Reading a nanobody's contacts on an aromatic-ring-hydroxylating dioxygenase

The most striking feature of this site is a tyrosine ring on a helix of the target, with a phenylalanine nearby and an acidic residue one turn away. The target is an aromatic-ring-hydroxylating dioxygenase from Pseudomonadota, one of the enzymes that add oxygen to aromatic rings; the chain shown may be one domain of it. The binder is a nanobody.

Target sequence: MTMNRAGVEDFLFYEAELLDAWETEQWATLYTEDALYEVTSPACEDPAGADARNTLFLISDRIDRIRGRATRLTKKTAHAEYPRSKTRHMITNVRVTGGEGDETKARANFAVFRTKEDTSTIYMGEALFTLVETANGVRIRHKRCTLDLNSLYNQGRLTIIL
Starting design: QVQLQESGGGLVQAGGSLRLSCAASGSIFSSYQVGWYRQAPGKEREFVATISSSGTTFYADSVKGRFTISRDNAKNTVYLQMNSLKPEDTAVYYCAVNKYPYDMDSRDYLYWGQGTQVTVSS

Predicted starting complex, target first:
């Protein structure tokens, strides 16, 4: 019923493989009709040492926008990713955190290395998943990536799928 | 590479039962979702049942309540128990796995067995 950690890992590695191969339309088929894909970040820390942490939603997509993003990234008019970046999605520290019936909840660390021309960027953080088993295989009902941004590098311009 | 071998087909009277087996090479078969499909003469191959690596089962409406899919990971084998068989169940039955253990939609990635004939006489 609930997936074990090895099965969750194999699935997350498959998702990462599709993204690194820029098979974004195949990637979108991994999501259910009621899926939610989110990318959030905490607010930057104040250099003076006084902090206020807020959640910033960079992406909050239901299935129609998940599919639209996937299709847009196949086209040459997506100029921020044409020519396409080289990416490596490193998925680690996978834990099954819960589950009931056909649903499995899991968490992972991610580190996505993106190189385009002479520029390299690292996106890292924690991903939370709700996975569901279906007749057609494992699907994602919810994916929330919390991006561990530093104010110095990667603010507000996420051009790839995490 | 996964190789699949079906067995257990044959001729049976309507209302009878058969048990098909799909045996796989390789020690990682337990990680795969496995499907049974069938193809009658002149028709497209159709979905019958699948079983996930965790043992969750799914059935086509036409076979629900009559067919039961199960797996024995120690033997690297998936079974299809077919009860209350009808002439309409006459077909070649195939088992299949995806190259990727968790996705049965990507038709370009399915590995198929050779098939086993099931014939249900009235």
């Amino acid at each position: 019923m609930t997936m074990n950690r090895a099965g969750v890992e194999d699935f997350l590695f498959y998702e990462a493989e599709l993204l690194d191969a820029w098979e974004t339309e195949q990637w979108a088929t991994l999501y259910t009709e009621d899926a939610l894909y989110e990318v959030t970040s905490p607010a930057c820390e104040d250099p003076a040492g006084a902090d206020a942490r807020n959640t910033l939603f960079l992406i909050s997509d239901r299935i129609d926008r998940i599919r639209g993003r996937a299709t847009r990234l196949t086209k040459k008019t997506a100029h921020a990713e044409y020519p396409r970046s080289k990416t490596r999605h490193m998925i680690t520290n996978v834990r099954v955190t819960g589950g009931e019936g056909d649903e499995t909840k899991a968490r992972a660390n991610f580190a996505v290395f993106r190189t385009k021309e002479d520029t390299s960027t690292i996106y890292m953080g924690e991903a939370l998943f709700t996975l569901v088993e279906t007749a057609n295989g494992v699907r994602i009902r919810h994916k929330r990536c919390t991006l561990d941004l530093n104010s110095l590098y990667n603010q507000g311009r996420l051009t790839i799928i995490l | 590479q996964v190789q699949l071998q079906e067995s257990g087909g044959g001729l049976v009277q309507a209302g009878g039962s058969l048990r098909l087996s799909c045996a796989a090479s390789g020690s990682i078969f337990s990680s795969y979702q496995v499907g049974w499909y069938r193809q009658a003469p002149g028709k497209e191959r159709e979905f019958v049942a699948t079983i996930s690596s965790s043992g969750t089962t799914f059935y086509a409406d036409s076979v629900k309540g009559r067919f039961t899919i199960s797996r024995d990971n120690a033997k690297n084998t998936v079974y299809l128990q077919m009860n209350s068989l009808k002439p309409e169940d006459t077909a070649v039955y195939y088992c299949a796995v995806n190259k990727y253990p968790y996705d049965m939609d990507s038709r370009d990635y399915l590995y198929w067995g050779q098939g086993t004939q099931v014939t249900v006489s009235s």

Residues are numbered sequentially along each chain. The tyrosine is target Tyr14, its neighbors are target Phe11 and Asp10, and a strand running from Glu133 to Arg139 completes the site. In the starting design, binder Tyr102 lay against Asp10, Phe11, Tyr14 and Val138, while binder Asp105 formed a salt bridge with target Arg139. The structures and binding outcomes described here were all computed; none was measured. Each candidate was compared with the reference, meaning the best design so far.

1. The first candidate carried p.Ser52Thr + p.Asp103His. Ser52 had hydrogen-bonded to target Glu133, and Asp103 to target Gln26. Judged against the reference, the double variant's predicted hold on the target was firmer, and it became the new reference. Thr52 kept the bond to Glu133 and also rested against it, while His103 bonded to Thr29 and touched Leu30. The extra contact surface may have helped, but the two mutations could not be separated.

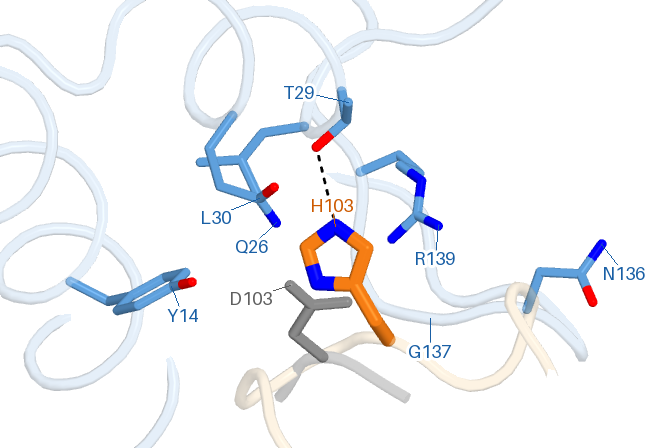
Close-up of p.Asp103His near target Gln26, Thr29 and Leu30, with the old side chain in gray, the new one in orange and the target's residues in blue. In every panel, a dashed line is a polar contact in that particular model; only those that persist from model to model count as bonds in the text.

2. The next candidate combined p.Ser54Gly + p.Pro101Gln + p.Tyr102Phe. Ser54 had bonded to target Glu133 and Pro101 had touched Tyr14. Tyr102 had lain against Phe11, Tyr14 and Val138, its side chain bonding to the backbone of Phe11. Predicted binding after the triple change improved greatly, and all three mutations were carried forward. The binder shifted: Thr52 and Thr56 now bonded to target Asp10, although Gln33 lost its bonds to the strand. Gln101 gained a backbone bond to Tyr14, and Phe102 lay against Asp10, Phe11, Tyr14 and Val138. Losing a hydroxyl may suit this largely nonpolar, aromatic patch, but no single mutation can claim the gain.

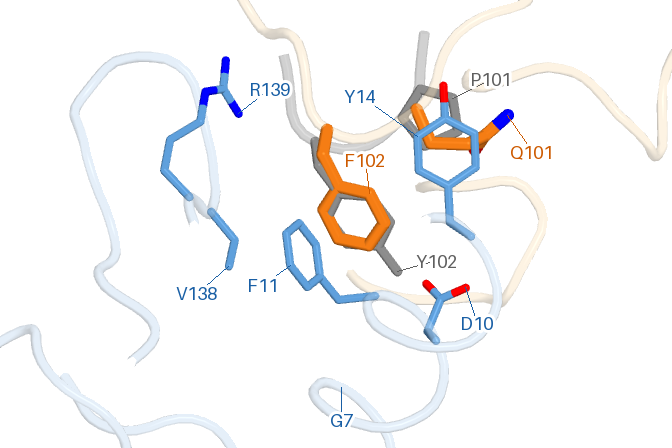
Close-up of p.Tyr102Phe and p.Pro101Gln with target Asp10, Phe11, Tyr14 and Val138.

3. Here p.Phe102Ser stood alone, replacing the ring that lay against target Asp10, Phe11, Tyr14 and Val138. The change was predicted to hurt binding badly, so the reference stayed as it was. The model gave no reliable placement for the variant. Serine is small and polar, and probably could not replace the ring's nonpolar surface.

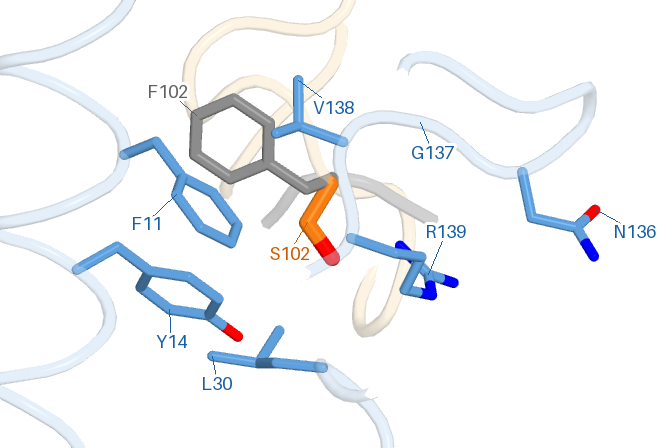
Close-up of p.Phe102Ser with target Phe11, Tyr14 and Val138.

4. This candidate paired p.Gly55Val + p.Phe102Asp. Gly55 had only grazed target Asp10, while Phe102 held its place among the helix and strand residues. Judged against the reference, the variant's modelled hold was far looser, and it was set aside. Again no dependable pose emerged. A negative charge in a nonpolar patch beside Asp10 is a likely problem, though the added bulk of Val55 may have contributed.

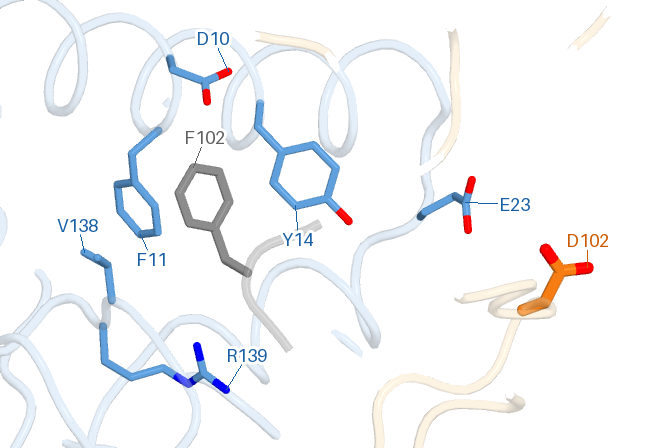
Close-up of p.Phe102Asp, laid onto the earlier design's pose, with target Asp10, Phe11 and Tyr14.

5. The mutation p.Tyr100Asn changed a residue that had hydrogen-bonded to target Glu23 and lain against target Gln26. Predicted binding after this change deteriorated severely, and the reference was kept. The variant had no trustworthy placement, so its new contacts are unknown. Asparagine's smaller, polar side chain may simply have offered too little surface.

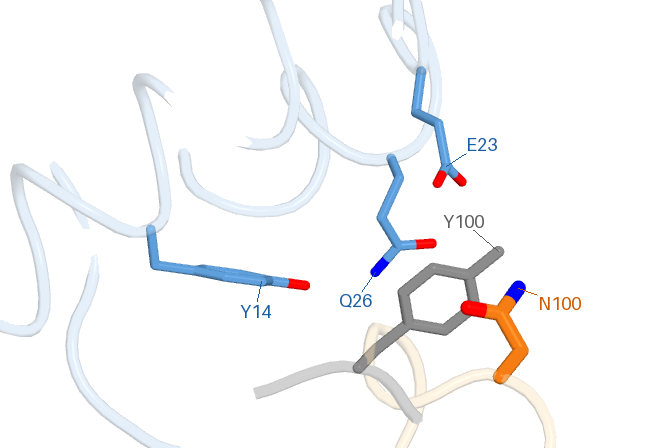
Close-up of p.Tyr100Asn, laid onto the earlier design's pose, with target Tyr14, Glu23 and Gln26.

6. Next came p.Gly54Tyr + p.Phe102Asn. Gly54 had made only slight contact with target Asp10; Phe102 still covered Phe11, Tyr14 and Val138. The pair was predicted to be strongly harmful to binding, and the reference did not change. No pose could be relied on. Asparagine is polar and lacks an aromatic ring, which fits poorly with this patch, but the large Tyr54 could also have interfered.

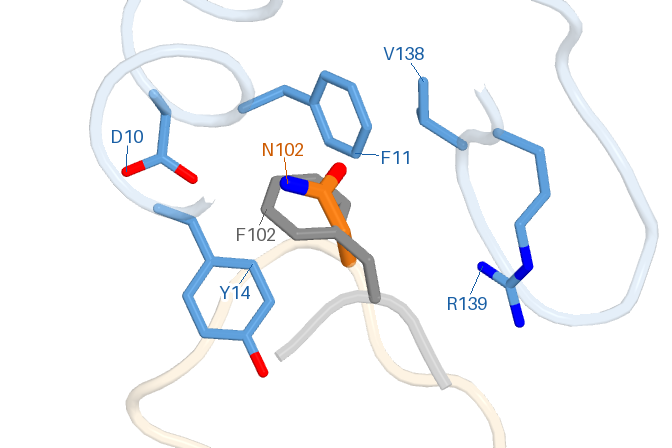
Close-up of p.Phe102Asn with target Asp10, Phe11, Tyr14 and Val138.

7. Position 100 was changed again, this time by p.Tyr100His; the tyrosine had bonded to target Glu23 and rested on Gln26. Judged against the reference, the variant's computed hold was neither clearly firmer nor looser, and the reference was retained. His100 bonded to Gln26 and stayed against it, without the bond to Glu23. That bond may therefore contribute little.

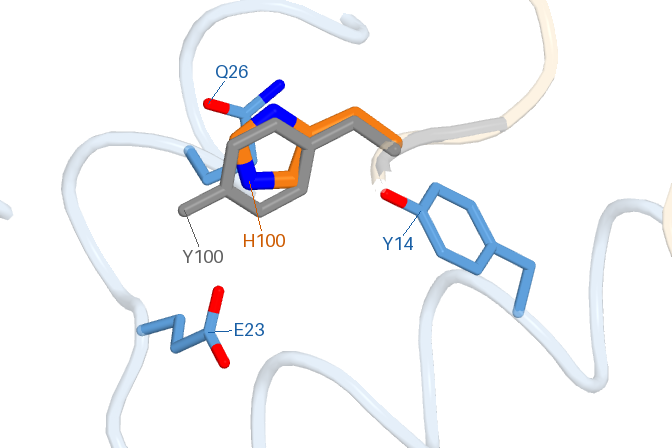
Close-up of p.Tyr100His with target Glu23 and Gln26.

8. The candidate p.Ile28Gly + p.Tyr100Ile altered one residue with no steady target contact and one that touched target Glu23 and Gln26. Predicted binding remained comparable, and neither mutation was adopted. Ile100 still lay against Gln26, while His103 exchanged its bond to Gln26 for contact with Arg139. A fairly bulky side chain over Gln26 may be enough here, even without a ring or a polar group.

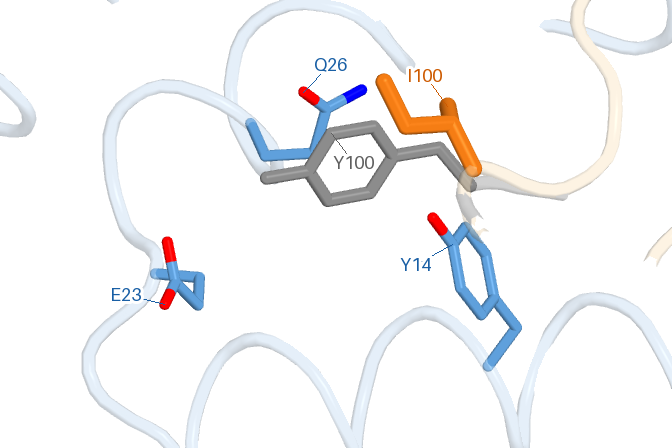
Close-up of p.Tyr100Ile with target Glu23 and Gln26.

9. Three mutations came together in p.Tyr100Ile + p.His103Asp + p.Asp105Arg. Besides the contacts of Tyr100, His103 had bonded to target Gln26, Thr29 and Arg139, and Asp105 had lightly touched Asn136. The combination was predicted to hurt binding severely, and the reference stood. No reliable pose was found. Arg105 would place positive charge near target Arg139, a plausible source of repulsion, but the trial does not isolate it.

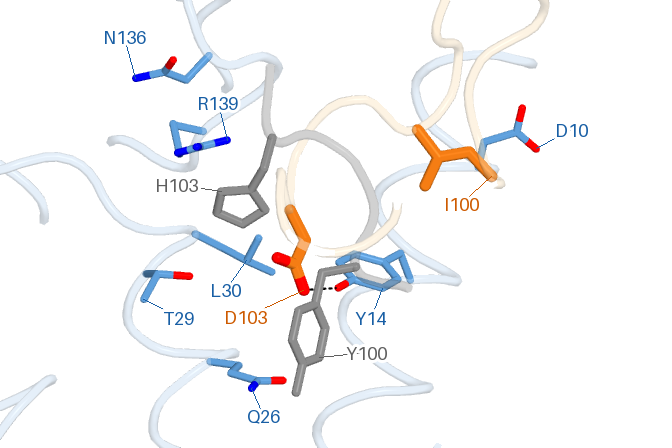
Close-up of p.His103Asp and p.Tyr100Ile with target Gln26, Thr29 and Arg139.

10. This candidate joined p.Thr56Ala + p.Met104Thr. Thr56 had hydrogen-bonded to target Asp10; Met104 had lain against Asn136 and Gly137 while pairing backbone to backbone with Asn136. Judged against the reference, the variant's predicted hold was much looser, and it was dropped. Ala56 touched Asp10 but could not bond to it through its side chain. Thr104 kept the backbone pairing and bonded to the backbone of Ala135, but covered less of the strand. Either loss could matter.

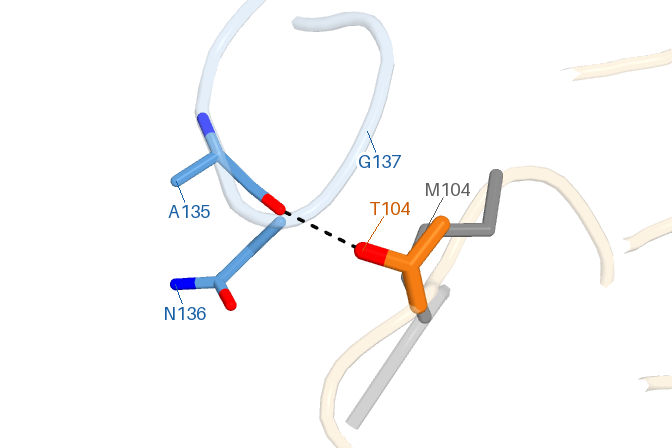
Close-up of p.Met104Thr with target Ala135, Asn136 and Gly137.

11. With p.Gly54Asn + p.Thr56Arg, a residue that merely brushed target Asp10 and one that bonded to it were both enlarged. Modelled binding deteriorated sharply, leaving the reference in place. The binder shifted: Asn54 reached target Met1, Thr2 and Glu133, and Arg56 lay against target Asp102. Meanwhile Thr52 lost its bond to Asp10, and Phe58 lost Val138. The added bulk probably disturbed the earlier fit, and the new contacts did not make up for it.

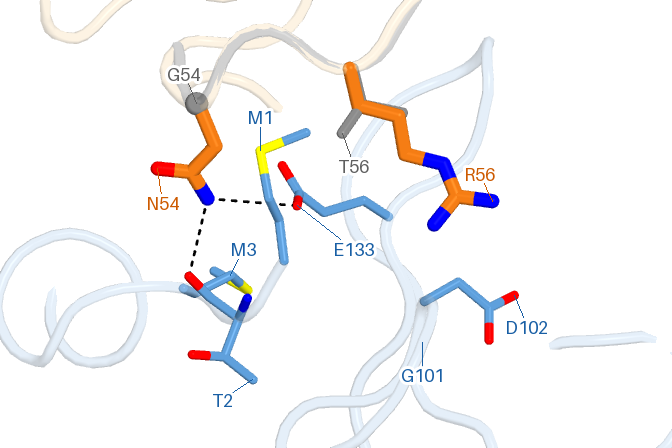
Close-up of p.Thr56Arg and p.Gly54Asn, with the old binder laid onto the new pose, near target Met1, Asp102 and Glu133.

12. The single mutation p.Met104Trp replaced a side chain resting on target Asn136 and Gly137. It was predicted to help binding, and the tryptophan joined the reference. Trp104 lay against Ala135, Asn136, Gly137 and Val138, bonded to the backbone of Ala135, and kept the backbone pairing with Asn136. Its larger aromatic surface probably covered the strand better than methionine had.

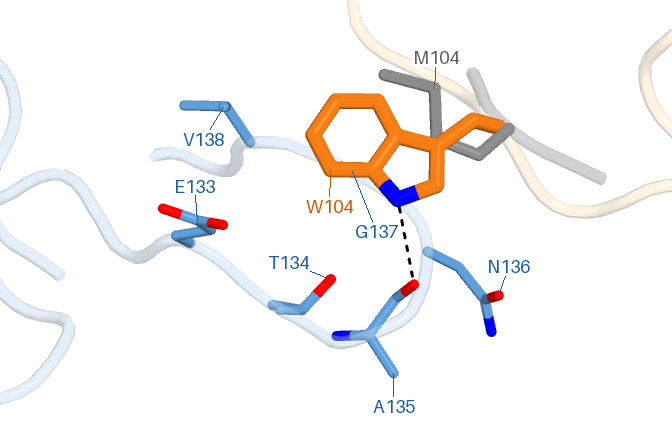
Close-up of p.Met104Trp with target Ala135, Asn136, Gly137 and Val138.

13. In p.Asp105Tyr, the residue replaced had lain against target Asn136. Judged against the reference, the variant's expected hold was far looser, so it was not kept. It had no dependable pose, and the listed contact alone does not explain so large a loss. One possibility is the lost negative charge near target Arg139, although the reference showed no direct pairing there.

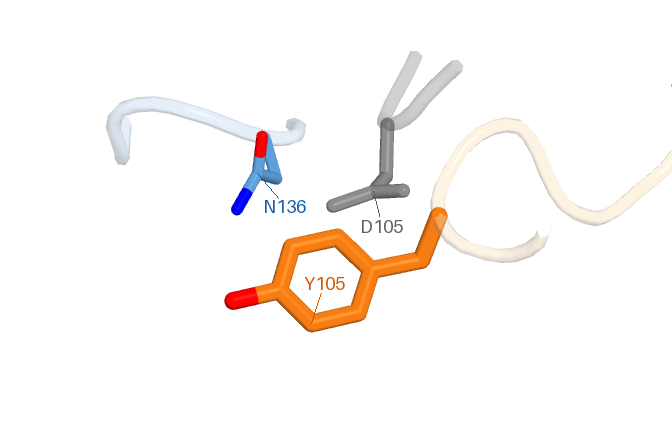
Close-up of p.Asp105Tyr, laid onto the earlier design's pose, with target Asn136.

14. The same aspartate, still against target Asn136, was then changed by p.Asp105Ser. Predicted binding again deteriorated severely, and the reference was unchanged. No trustworthy placement was obtained. Serine is small where tyrosine is large, so size alone is a poor explanation; both lack aspartate's charge.

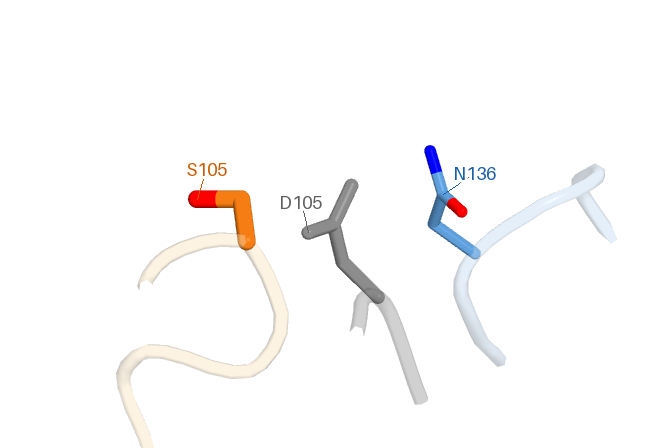
Close-up of p.Asp105Ser, laid onto the earlier design's pose, with target Asn136.

15. The candidate p.Gly54Ser + p.His103Asp + p.Trp104Phe affected three contacts: Gly54's faint touch on target Asp10, His103's bond to Thr29 and contact with Arg139, and Trp104's broad cover of the strand. Together the changes were predicted to hurt binding, and none was kept. Ser54 gained a bond to Asp10, but Asp103 only skimmed Asn136 and Arg139. Phe104 no longer reached Ala135 or Val138, perhaps because its ring is smaller. The separate contributions remain unknown.

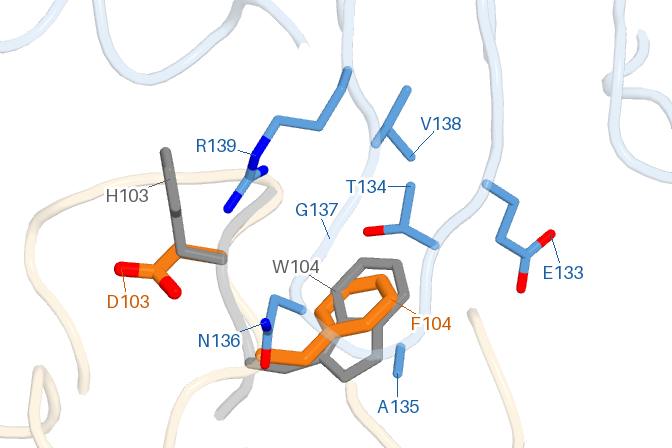
Close-up of p.Trp104Phe and p.His103Asp with target Ala135, Asn136, Val138 and Arg139.

16. The mutation p.Thr56Pro replaced a residue that touched target Gly7 and hydrogen-bonded to Asp10. Judged against the reference, the variant's predicted hold was looser, and the threonine stayed. Pro56 still lay against Gly7 and Asp10 but made no hydrogen bond. Losing that polar link is the likeliest reason.

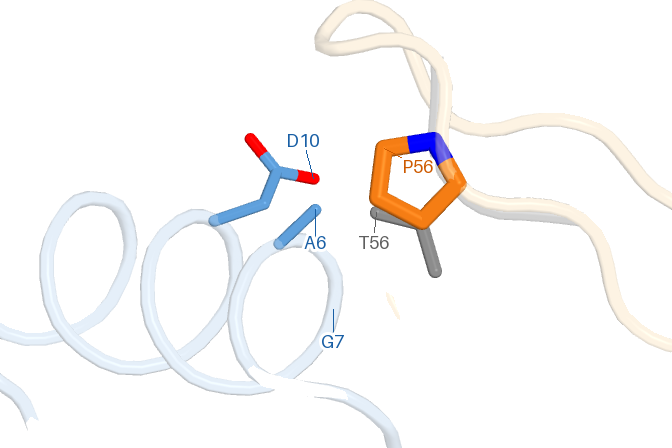
Close-up of p.Thr56Pro with target Ala6, Gly7 and Asp10.

17. Finally, p.Asp105Gln replaced the aspartate resting against target Asn136. Predicted binding deteriorated severely once more, and the mutation was rejected. No reliable pose was available. Glutamine is polar but uncharged, which is consistent with a need for negative charge here, though the contacts do not prove it.

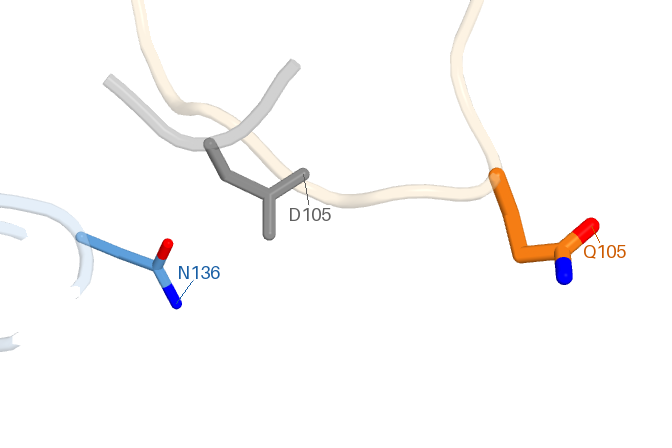
Close-up of p.Asp105Gln, laid onto the earlier design's pose, with target Asn136.

The overall best was therefore the reference set by p.Met104Trp. It also carried p.Ser52Thr, p.Ser54Gly, p.Pro101Gln, p.Tyr102Phe and p.Asp103His, and was predicted to bind far better than the starting design.

Final design: QVQLQESGGGLVQAGGSLRLSCAASGSIFSSYQVGWYRQAPGKEREFVATITSGGTTFYADSVKGRFTISRDNAKNTVYLQMNSLKPEDTAVYYCAVNKYQFHWDSRDYLYWGQGTQVTVSS

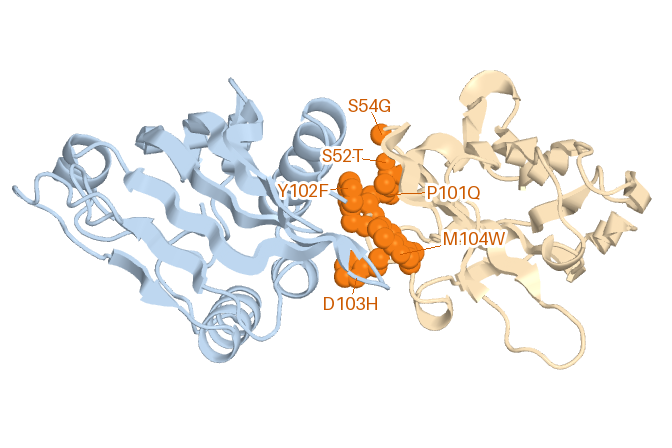
The whole final complex, with the target in pale blue, the binder in pale orange and the side chains that differ from the start as orange spheres.

What this target wants from a binder

The predictions favor an aromatic residue at binder position 102, against target Phe11, Tyr14 and Val138. Phenylalanine arrived in a successful group; serine failed alone, and aspartate and asparagine failed in company. At 104, a broad aromatic side chain suits the strand: tryptophan beat methionine on its own, while threonine and phenylalanine fared worse in combinations.

Position 105 should stay aspartate. Tyrosine, serine and glutamine each failed alone, and arginine failed in a group, perhaps because negative charge is needed near target Arg139. Position 56 favors threonine, which can bond to target Asp10; proline was worse alone, and alanine and arginine were worse in company. Position 100 is more forgiving: histidine was comparable, as was isoleucine alongside p.Ile28Gly, but asparagine was not tolerated.

The support for Thr52, Gly54, Gln101 and His103 is weaker, since each arrived with other mutations. Even so, larger residues at 54 and a return to aspartate at 103 appeared only in losing combinations. Above all, the predictions advise against small or polar replacements at 102, loss of the charge at 105, and loss of the hydrogen bond at 56.